Reading a minibinder interface one side chain at a time

A glutamine sits amid the binding site on the DUF2089 domain-containing protein from Bacillota, offering a polar amide on a largely helical surface of leucines and charged side chains. The starting design, a 92-residue minibinder, met this surface mainly with its fourth helix, helped by the first and third. Every structure and every effect on binding described here came from computation, and none was measured.

Target sequence: MHTQPNWIDSLEPEDLNFIKKFILASGSLKEIAKAYQVTYPTVRLRLDKLIQKIKLAEDTQKDPYISLIQNLALSEKIEVDVAKTLIHAYKNQIKE

Starting binder: SGDLFKALEKVNREMAKEYPDPEIDEAVKELVKKLMEGADPEEIEELFDKLVELLEKLIEKYPGDEDLEDFVYLMKAAIFQLRKRERRRRAQ

Modelled complex:
């Protein structure tokens, strides 16, 4: 089994159902509020949290070198400061 | 397993040395506790959301601070991996 980085991997079934309903409603939060029997501010909050969750997945985006360094740090094979140094050096190199 | 828990807590400890934030400290502790207890998925997701929100607020307190951005990047990577692991556990 392999795991590929993608923004869906961290989503719950309820998140996917919300995305489906959002698309079927053509982005109408008013229609979604009716479908869920909740207020518009409640639906707005739900959407904002989902957007943040997707952004988090994309921020850990699939640069293989950065992902490797992160995994080494998170599996405690390298220290946090070593990981930061390597990521920082890499980011500065690709900025140029 | 607890390797990702230890990693999240370690990154936070290192970050807190320069960027102390008691709300983030408490959010990390509560998240790890609830994950270890196998708490309800909705509660776990709320704790993930809260921690991300607090990290974004911390970034706003120190605009342009690349050292903090590197810490938060590692924190976010840990959060992503924990969410992915939790989703897999529930799918079993």
């Amino acid at each position: 089994m392999h795991t590929q980085p993608n923004w869906i991997d961290s989503l719950e079934p309820e998140d996917l159902n919300f995305i489906k309903k959002f698309i079927l409603a053509s982005g109408s939060l008013k229609e979604i509020a009716k479908a869920y029997q909740v207020t518009y501010p409640t639906v707005r909050l739900r959407l904002d949290k989902l957007i943040q969750k997707i952004k988090l997945a994309e921020d850990t985006q699939k640069d293989p070198y950065i992902s490797l360094i992160q995994n080494l740090a998170l599996s405690e094979k390298i220290e946090v400061d070593v990981a930061k140094t390597l990521i920082h050096a890499y980011k500065n190199q690709i900025k140029e | 397993s607890g390797d990702l828990f230890k990693a999240l807590e370690k990154v936070n400890r290192e970050m807190a040395k320069e960027y102390p934030d008691p709300e983030i400290d408490e959010a990390v502790k509560e998240l790890v506790k609830k994950l270890m207890e196998g708490a309800d998925p909705e509660e776990i997701e709320e704790l993930f959301d809260k921690l991300v929100e607090l990290l974004e607020k911390l970034i706003e307190k120190y605009p342009g601070d690349e050292d903090l951005e590197d810490f938060v990047y590692l924190m976010k990577a840990a959060i992503f991996q924990l969410r992915k692991r939790e989703r897999r556990r529930r799918a079993q």

Each variant was compared with its parent, the best design up to that point. The first put leucine in place of the binder's Asp67, on helix 4, and predicted binding was reduced. The aspartate had formed a salt bridge with the target's Lys84, which an uncharged leucine cannot do. The variant could not be placed reliably on the target, so the lost bridge is only a likely explanation.

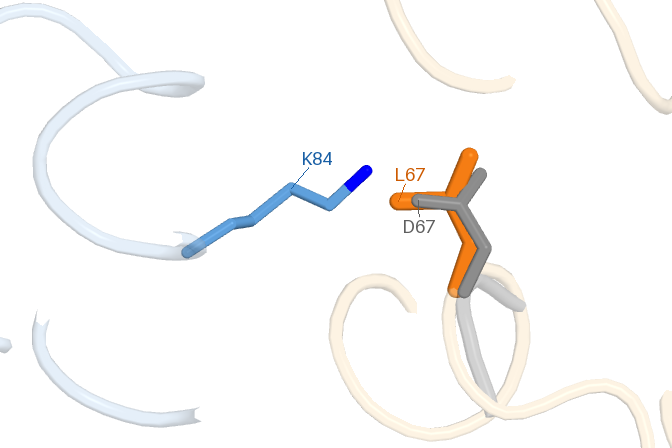
Leucine in place of Asp67 near target Lys84, overlaid on the parent's pose, with the old side chain gray, the new one orange and the target blue. In every panel, a dashed line is a polar contact in that particular model; the discussion ignores those that don't recur across predictions.

Arginine in place of Glu45, on helix 3, lowered predicted affinity. The glutamate had lain near the target's acidic Glu12 and Asp15, but it had also paired with the target's Lys53. Reversing the charge may have cost more at the lysine than it gained at the acids, though no dependable structure emerged to show this.

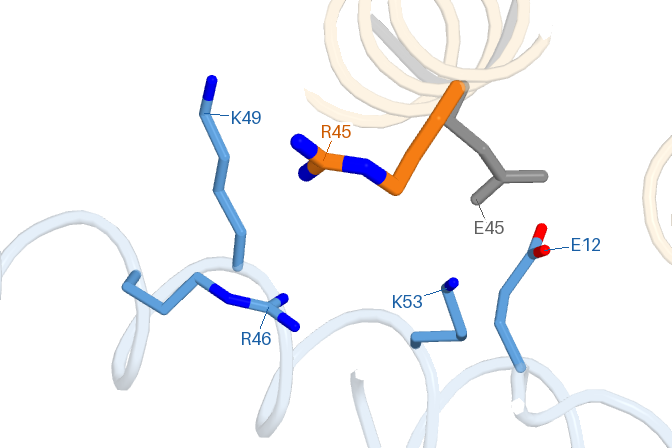
Arginine in place of Glu45, with target Glu12, Arg46, Lys49 and Lys53.

The next variant combined phenylalanine in place of Glu45, leucine in place of Asp70 and phenylalanine in place of Leu74, and was computed to be unfavorable. On the parent's helix 4, Asp70 had hydrogen-bonded to target His88, and Leu74 had rested against target Gln70, the central glutamine. The new binding geometry was uncertain, and no single mutation could be blamed.

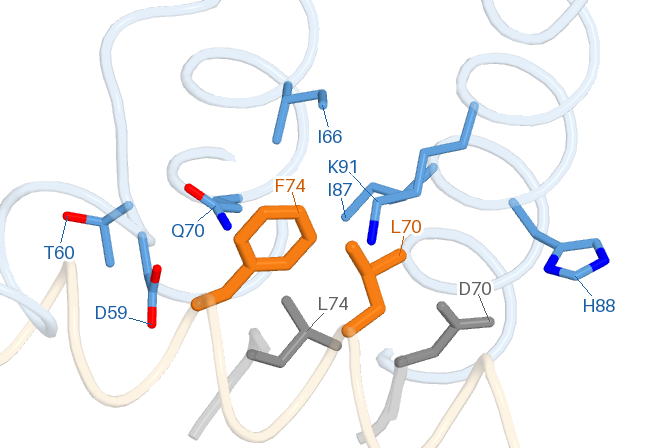
Phenylalanine at 74 and leucine at 70, overlaid on the parent's pose near target Gln70, Ile87 and His88.

With glycine in place of Tyr73, on helix 4, predicted binding was greatly improved. The tyrosine had leaned on the target's Ile66, Ile87 and Lys91. Glycine gave up those contacts, but its backbone hydrogen-bonded to target Gln70. Elsewhere, binder Asp70 gained a salt bridge with target Lys91, while binder Arg83 lost touch with target Ser10. Glycine usually destabilizes a helix, so the result suggests that the bulky ring had prevented a closer fit. This variant became the parent.

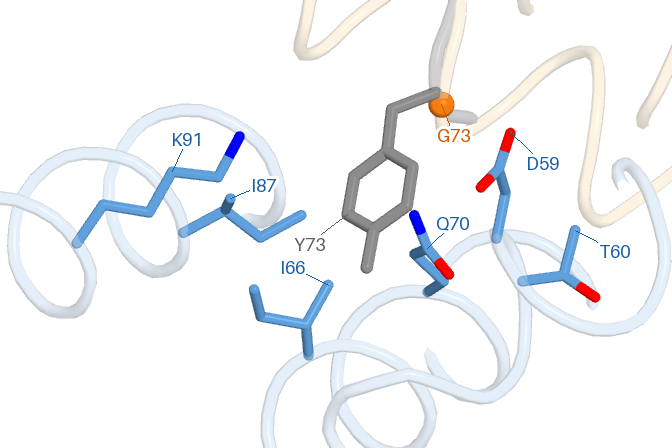
Glycine in place of Tyr73, with target Ile66, Gln70, Ile87 and Lys91.

Three helix 4 mutations followed together: serine in place of Ala77, isoleucine in place of Arg83 and alanine in place of Arg87. Predicted affinity was higher. Ser77 touched target Gln70, as the alanine had. Arg83 had sat against the like charge of target Lys53, whereas Ile83 lay against target Ser10. Ala87 exchanged the arginine's hydrogen bond to the backbone of target Leu11 for contact with target Ser10 and Glu12. Relief of charge repulsion may have helped, but this variant alone could not apportion the credit. All three were carried forward.

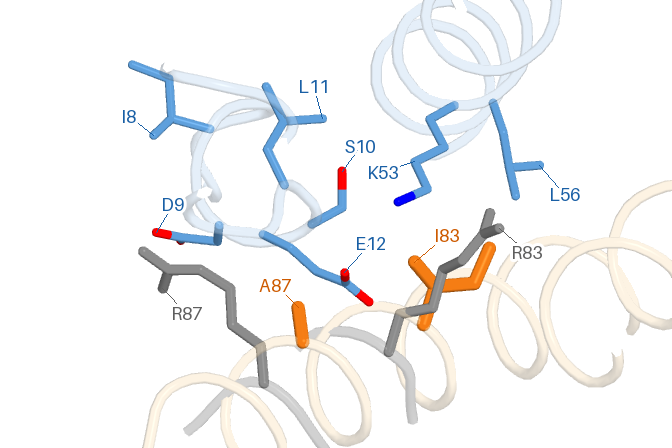
Alanine at 87 and isoleucine at 83, with target Ser10, Leu11, Glu12 and Lys53.

Putting arginine back in place of Ala87 reduced predicted binding. The arginine hydrogen-bonded to the backbone of target Asp9 and Leu11, but binder Glu45 lost contact with target Lys49, and binder Ala91 with target Pro13. This reversal isolated position 87 and favored alanine, perhaps because the long side chain made its bonds at the expense of the surrounding fit.

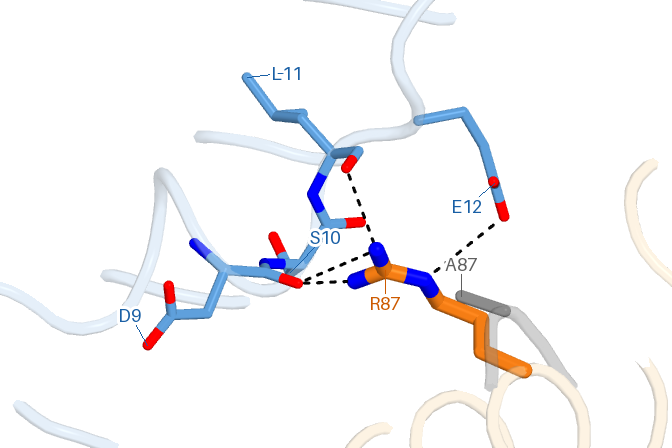
Arginine in place of Ala87, beside target Asp9, Ser10, Leu11 and Glu12.

Methionine in place of Glu42, lysine in place of Asp70 and glutamate in place of Leu74 together gave much lower predicted affinity. Glu42, on helix 3, had had no steady partner. The other mutations would bring a positive charge near target Lys84 and Lys91 and an acid to where leucine had met target Gln70. Either could be costly, but the complex was too uncertain to tell.

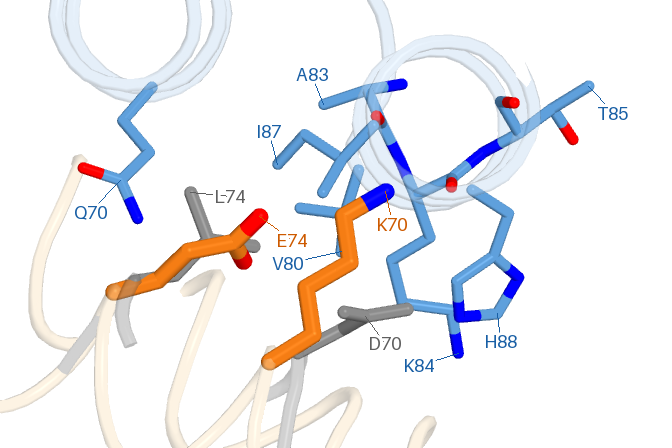
Lysine at 70 and glutamate at 74, overlaid on the parent's pose near target Gln70, Lys84 and His88.

A variant with tyrosine in place of Leu74, lysine in place of Ala87 and glutamine in place of Arg90 was computed to be strongly unfavorable. Arg90, near the end of helix 4, had formed a salt bridge with target Glu12, which neutral glutamine cannot keep, and the other two mutations added bulk at existing contacts. No trustworthy arrangement was found, leaving the cause open.

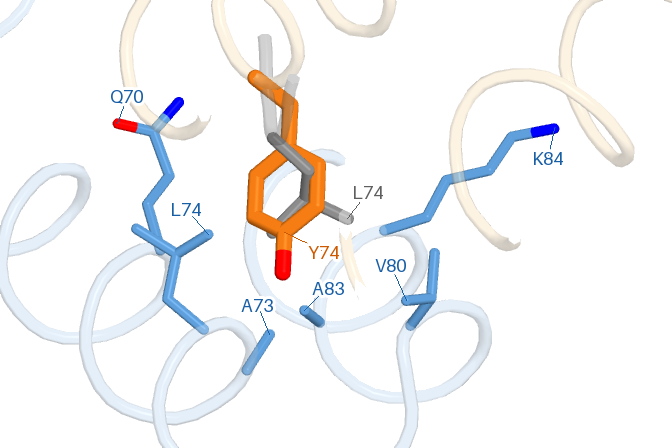
Tyrosine in place of Leu74, with target Gln70, Ala73, Val80 and Lys84.

Lysine in place of Phe80, on helix 4, sharply reduced predicted binding. The ring had nestled among the target's Ser10, Leu56, Ala57, Thr60 and Gln61. Of these, lysine reached only Thr60, with which it formed a hydrogen bond, and binder Ile83 and Glu45 lost packing contacts too. A flexible, charged chain apparently could not stand in for a broad nonpolar face.

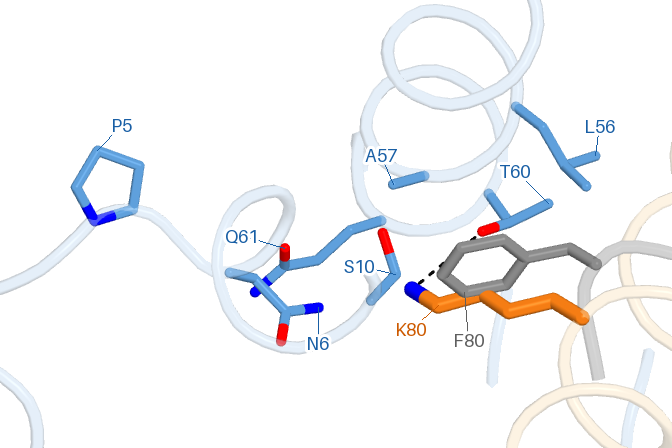
Lysine in place of Phe80, with target Ser10, Leu56, Ala57, Thr60 and Gln61.

Leucine in place of Ser77 left predicted binding essentially unchanged. Serine had touched only target Gln70, while leucine also reached target Thr60, Asn71 and Leu74. There was evidently room for a larger side chain, but the extra contacts brought no clear benefit, and the parent kept its serine.

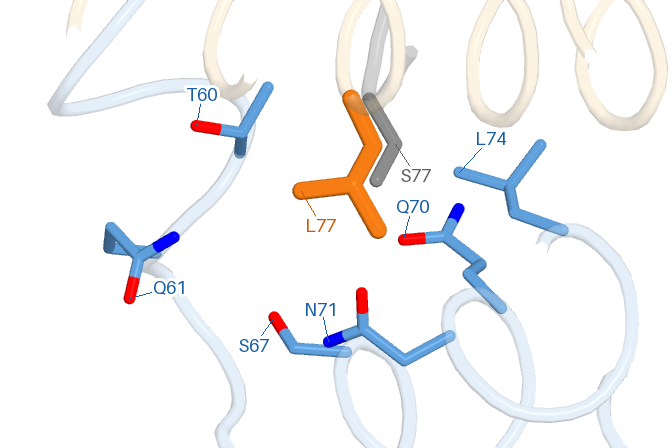
Leucine in place of Ser77, with target Thr60, Gln70, Asn71 and Leu74.

Next came leucine in place of Gln81, asparagine in place of Lys84 and lysine in place of Ala87, all on the binder's helix 4. Predicted affinity was far lower. In the parent, Gln81 had hydrogen-bonded to target Asn71, and the binder's Lys84 and Ala87 had lain along target Asp9, Ser10 and Glu12. Without a credible model of the new complex, the loss could not be traced further.

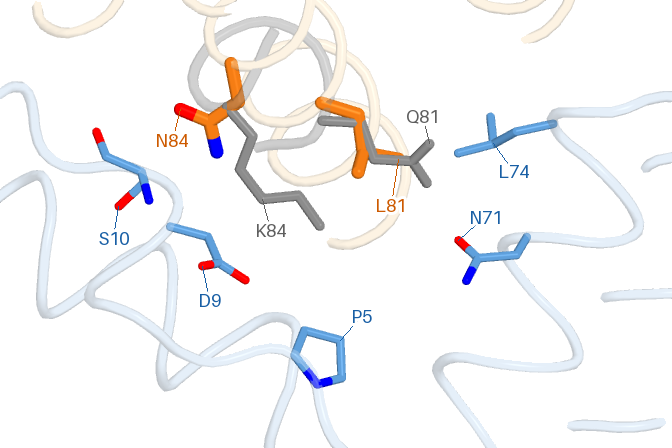
Leucine at 81 and asparagine at 84, overlaid on the parent's pose near target Asp9, Ser10 and Asn71.

Leucine in place of Asp67 was then tried in the current parent, and predicted binding was greatly reduced. Once again the mutation removed the acid that paired with target Lys84, and once again the binder's position was unresolved. A loss in two backgrounds strengthened the inference that this salt bridge mattered.

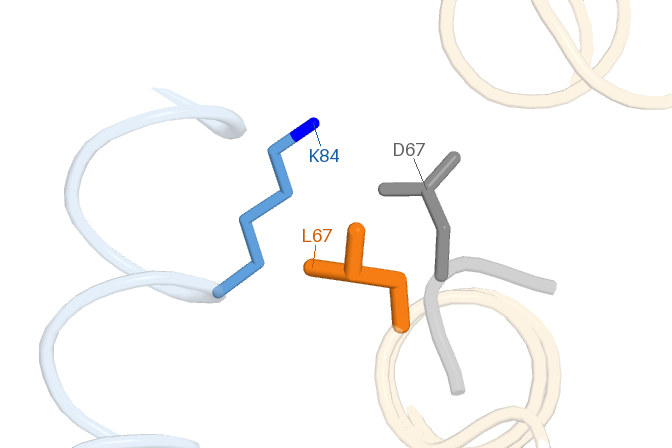
Leucine in place of Asp67, overlaid on the parent's pose beside target Lys84.

Tryptophan in place of Lys10, tyrosine in place of Leu74 and threonine in place of Phe80 were computed to be highly unfavorable as a set. Lys10, on helix 1, had formed a salt bridge with target Glu79. Losing the ring at position 80 had already proved costly with lysine, which makes it a suspect here, but the mutations were not separated and their new contacts could not be established.

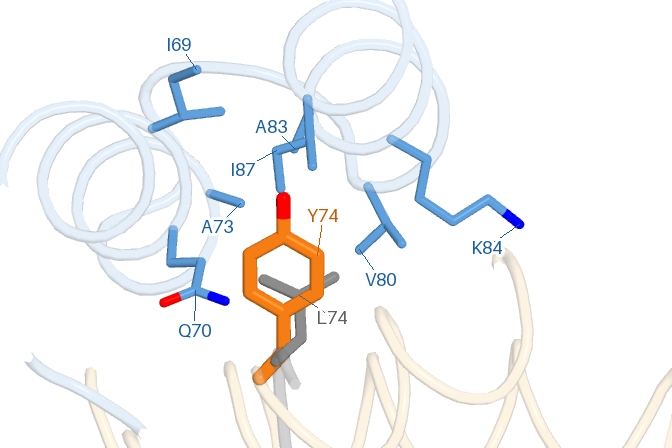
Tyrosine in place of Leu74, overlaid on the parent's pose among target Gln70, Val80, Lys84 and Ile87.

With asparagine in place of Lys6, tyrosine in place of Asp67 and glutamate in place of Ala78, predicted affinity was much lower. Lys6, on helix 1, had made no lasting contact. The variant gave up the bridge to target Lys84 and put a charge where Ala78, on helix 4, had touched the nonpolar target Leu74. Both are plausible liabilities, although the modelled placement was too doubtful to confirm either.

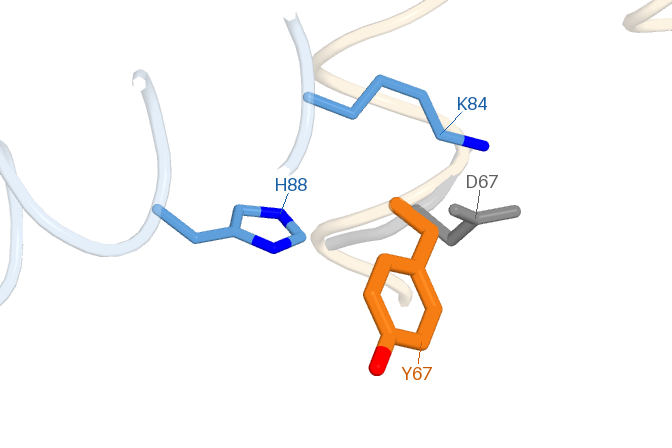
Tyrosine in place of Asp67, overlaid on the parent's pose near target Lys84 and His88.

Leucine in place of Ile83 made little difference to predicted binding. It kept the contact with target Ser10 and added one with target Lys53. Binder Ile79 also met target Leu56, while binder Gln81 lost its hydrogen bond to target Asn71. The two similar side chains seemed interchangeable, and isoleucine stayed.

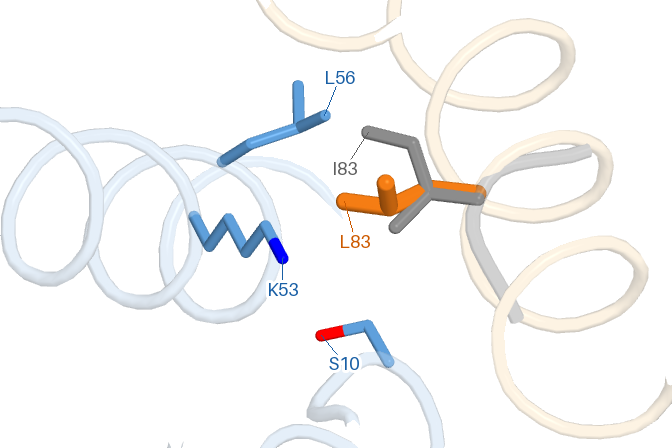
Leucine in place of Ile83, with target Ser10, Lys53 and Leu56.

With aspartate in place of Glu66, early in helix 4, predicted affinity was about the same. Both acids only grazed target His88, so shortening the side chain probably had little to disturb. The mutation was not kept.

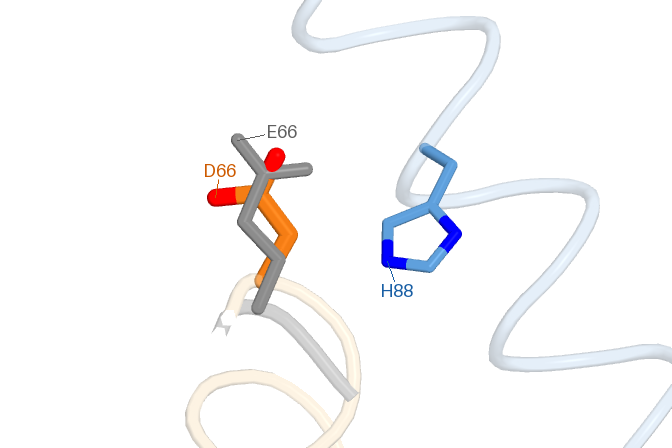
Aspartate in place of Glu66, beside target His88.

Glutamine in place of Ser77 improved predicted binding. Where serine had simply touched target Gln70, glutamine hydrogen-bonded to it, to target Gln61 and to the backbone of target Thr60, and also lay against target Asn71 and Leu74. Binder Ile79 gained contact with target Leu56, although binder Asp70 lost its bridge to target Lys91 and binder Gln81 its bond to target Asn71. Leucine had reached much the same area without benefit, so the amide's hydrogen bonds probably made the difference. This variant became the parent.

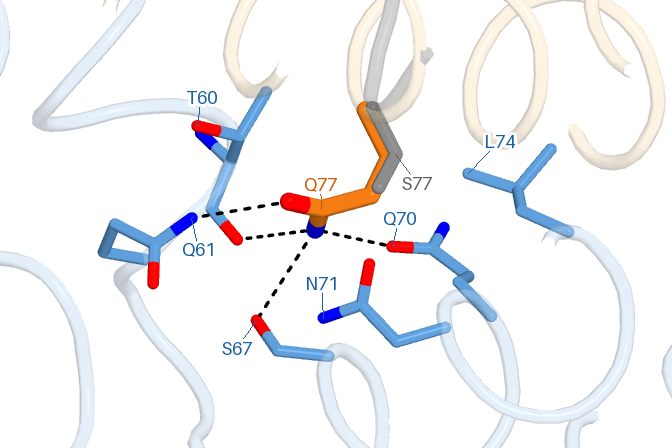
Glutamine in place of Ser77, with target Thr60, Gln61, Gln70 and Asn71.

Asparagine in place of Asp70 left predicted binding about where it was. The aspartate had hydrogen-bonded to target His88, whereas asparagine bonded to target Lys91, and both rested on target Lys84. A negative charge appeared dispensable here in this parent, which was nevertheless retained.

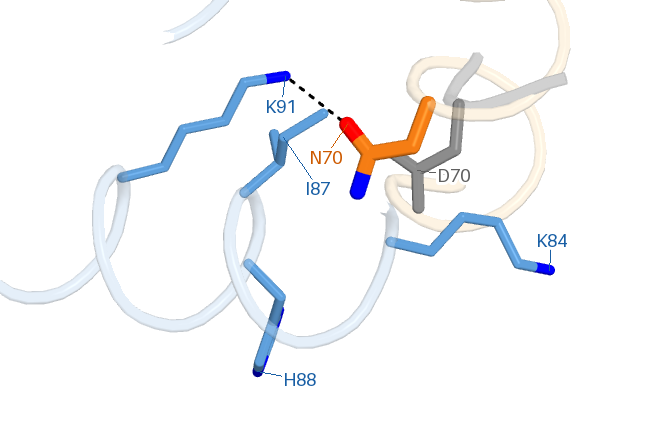
Asparagine in place of Asp70, with target Lys84, His88 and Lys91.

The best design overall was therefore the variant that introduced Gln77. It differed from the start by glycine in place of Tyr73, glutamine in place of Ala77, isoleucine in place of Arg83 and alanine in place of Arg87. Its predicted binding was greatly improved over the start, and its interface was modelled with confidence.

Final binder: SGDLFKALEKVNREMAKEYPDPEIDEAVKELVKKLMEGADPEEIEELFDKLVELLEKLIEKYPGDEDLEDFVGLMKQAIFQLIKREARRRAQ

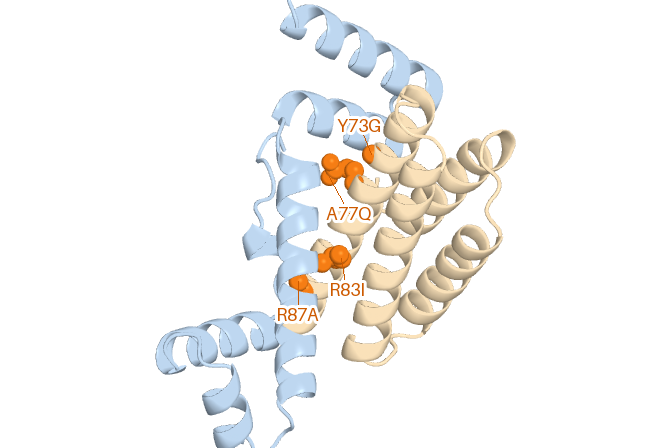
The whole final complex, with the target pale blue, the binder pale orange and the side chains that differ from the start as orange spheres.

Against this target, the predictions favored an interface carried by the binder's helix 4. They preferred glycine to tyrosine at 73 and alanine to arginine at 87, even though the larger residues made contacts of their own. At 77 they favored a glutamine able to hydrogen-bond with target Thr60, Gln61 and Gln70, at 80 a phenylalanine spread over the patch around target Leu56 and Ala57, and at 67 an acid facing target Lys84. Position 83 accepted isoleucine or leucine, 70 aspartate or asparagine, and 66 either acid.

The predictions argued against leucine at 67, lysine at 80 and reversing the charge of Glu45, the helix 3 partner of target Lys53. More tentatively, since these positions changed only in combinations, they favored keeping the binder's Leu74 and Ala78 nonpolar and no larger, and preserving the salt bridges from its Lys10 and Arg90 to target Glu79 and Glu12.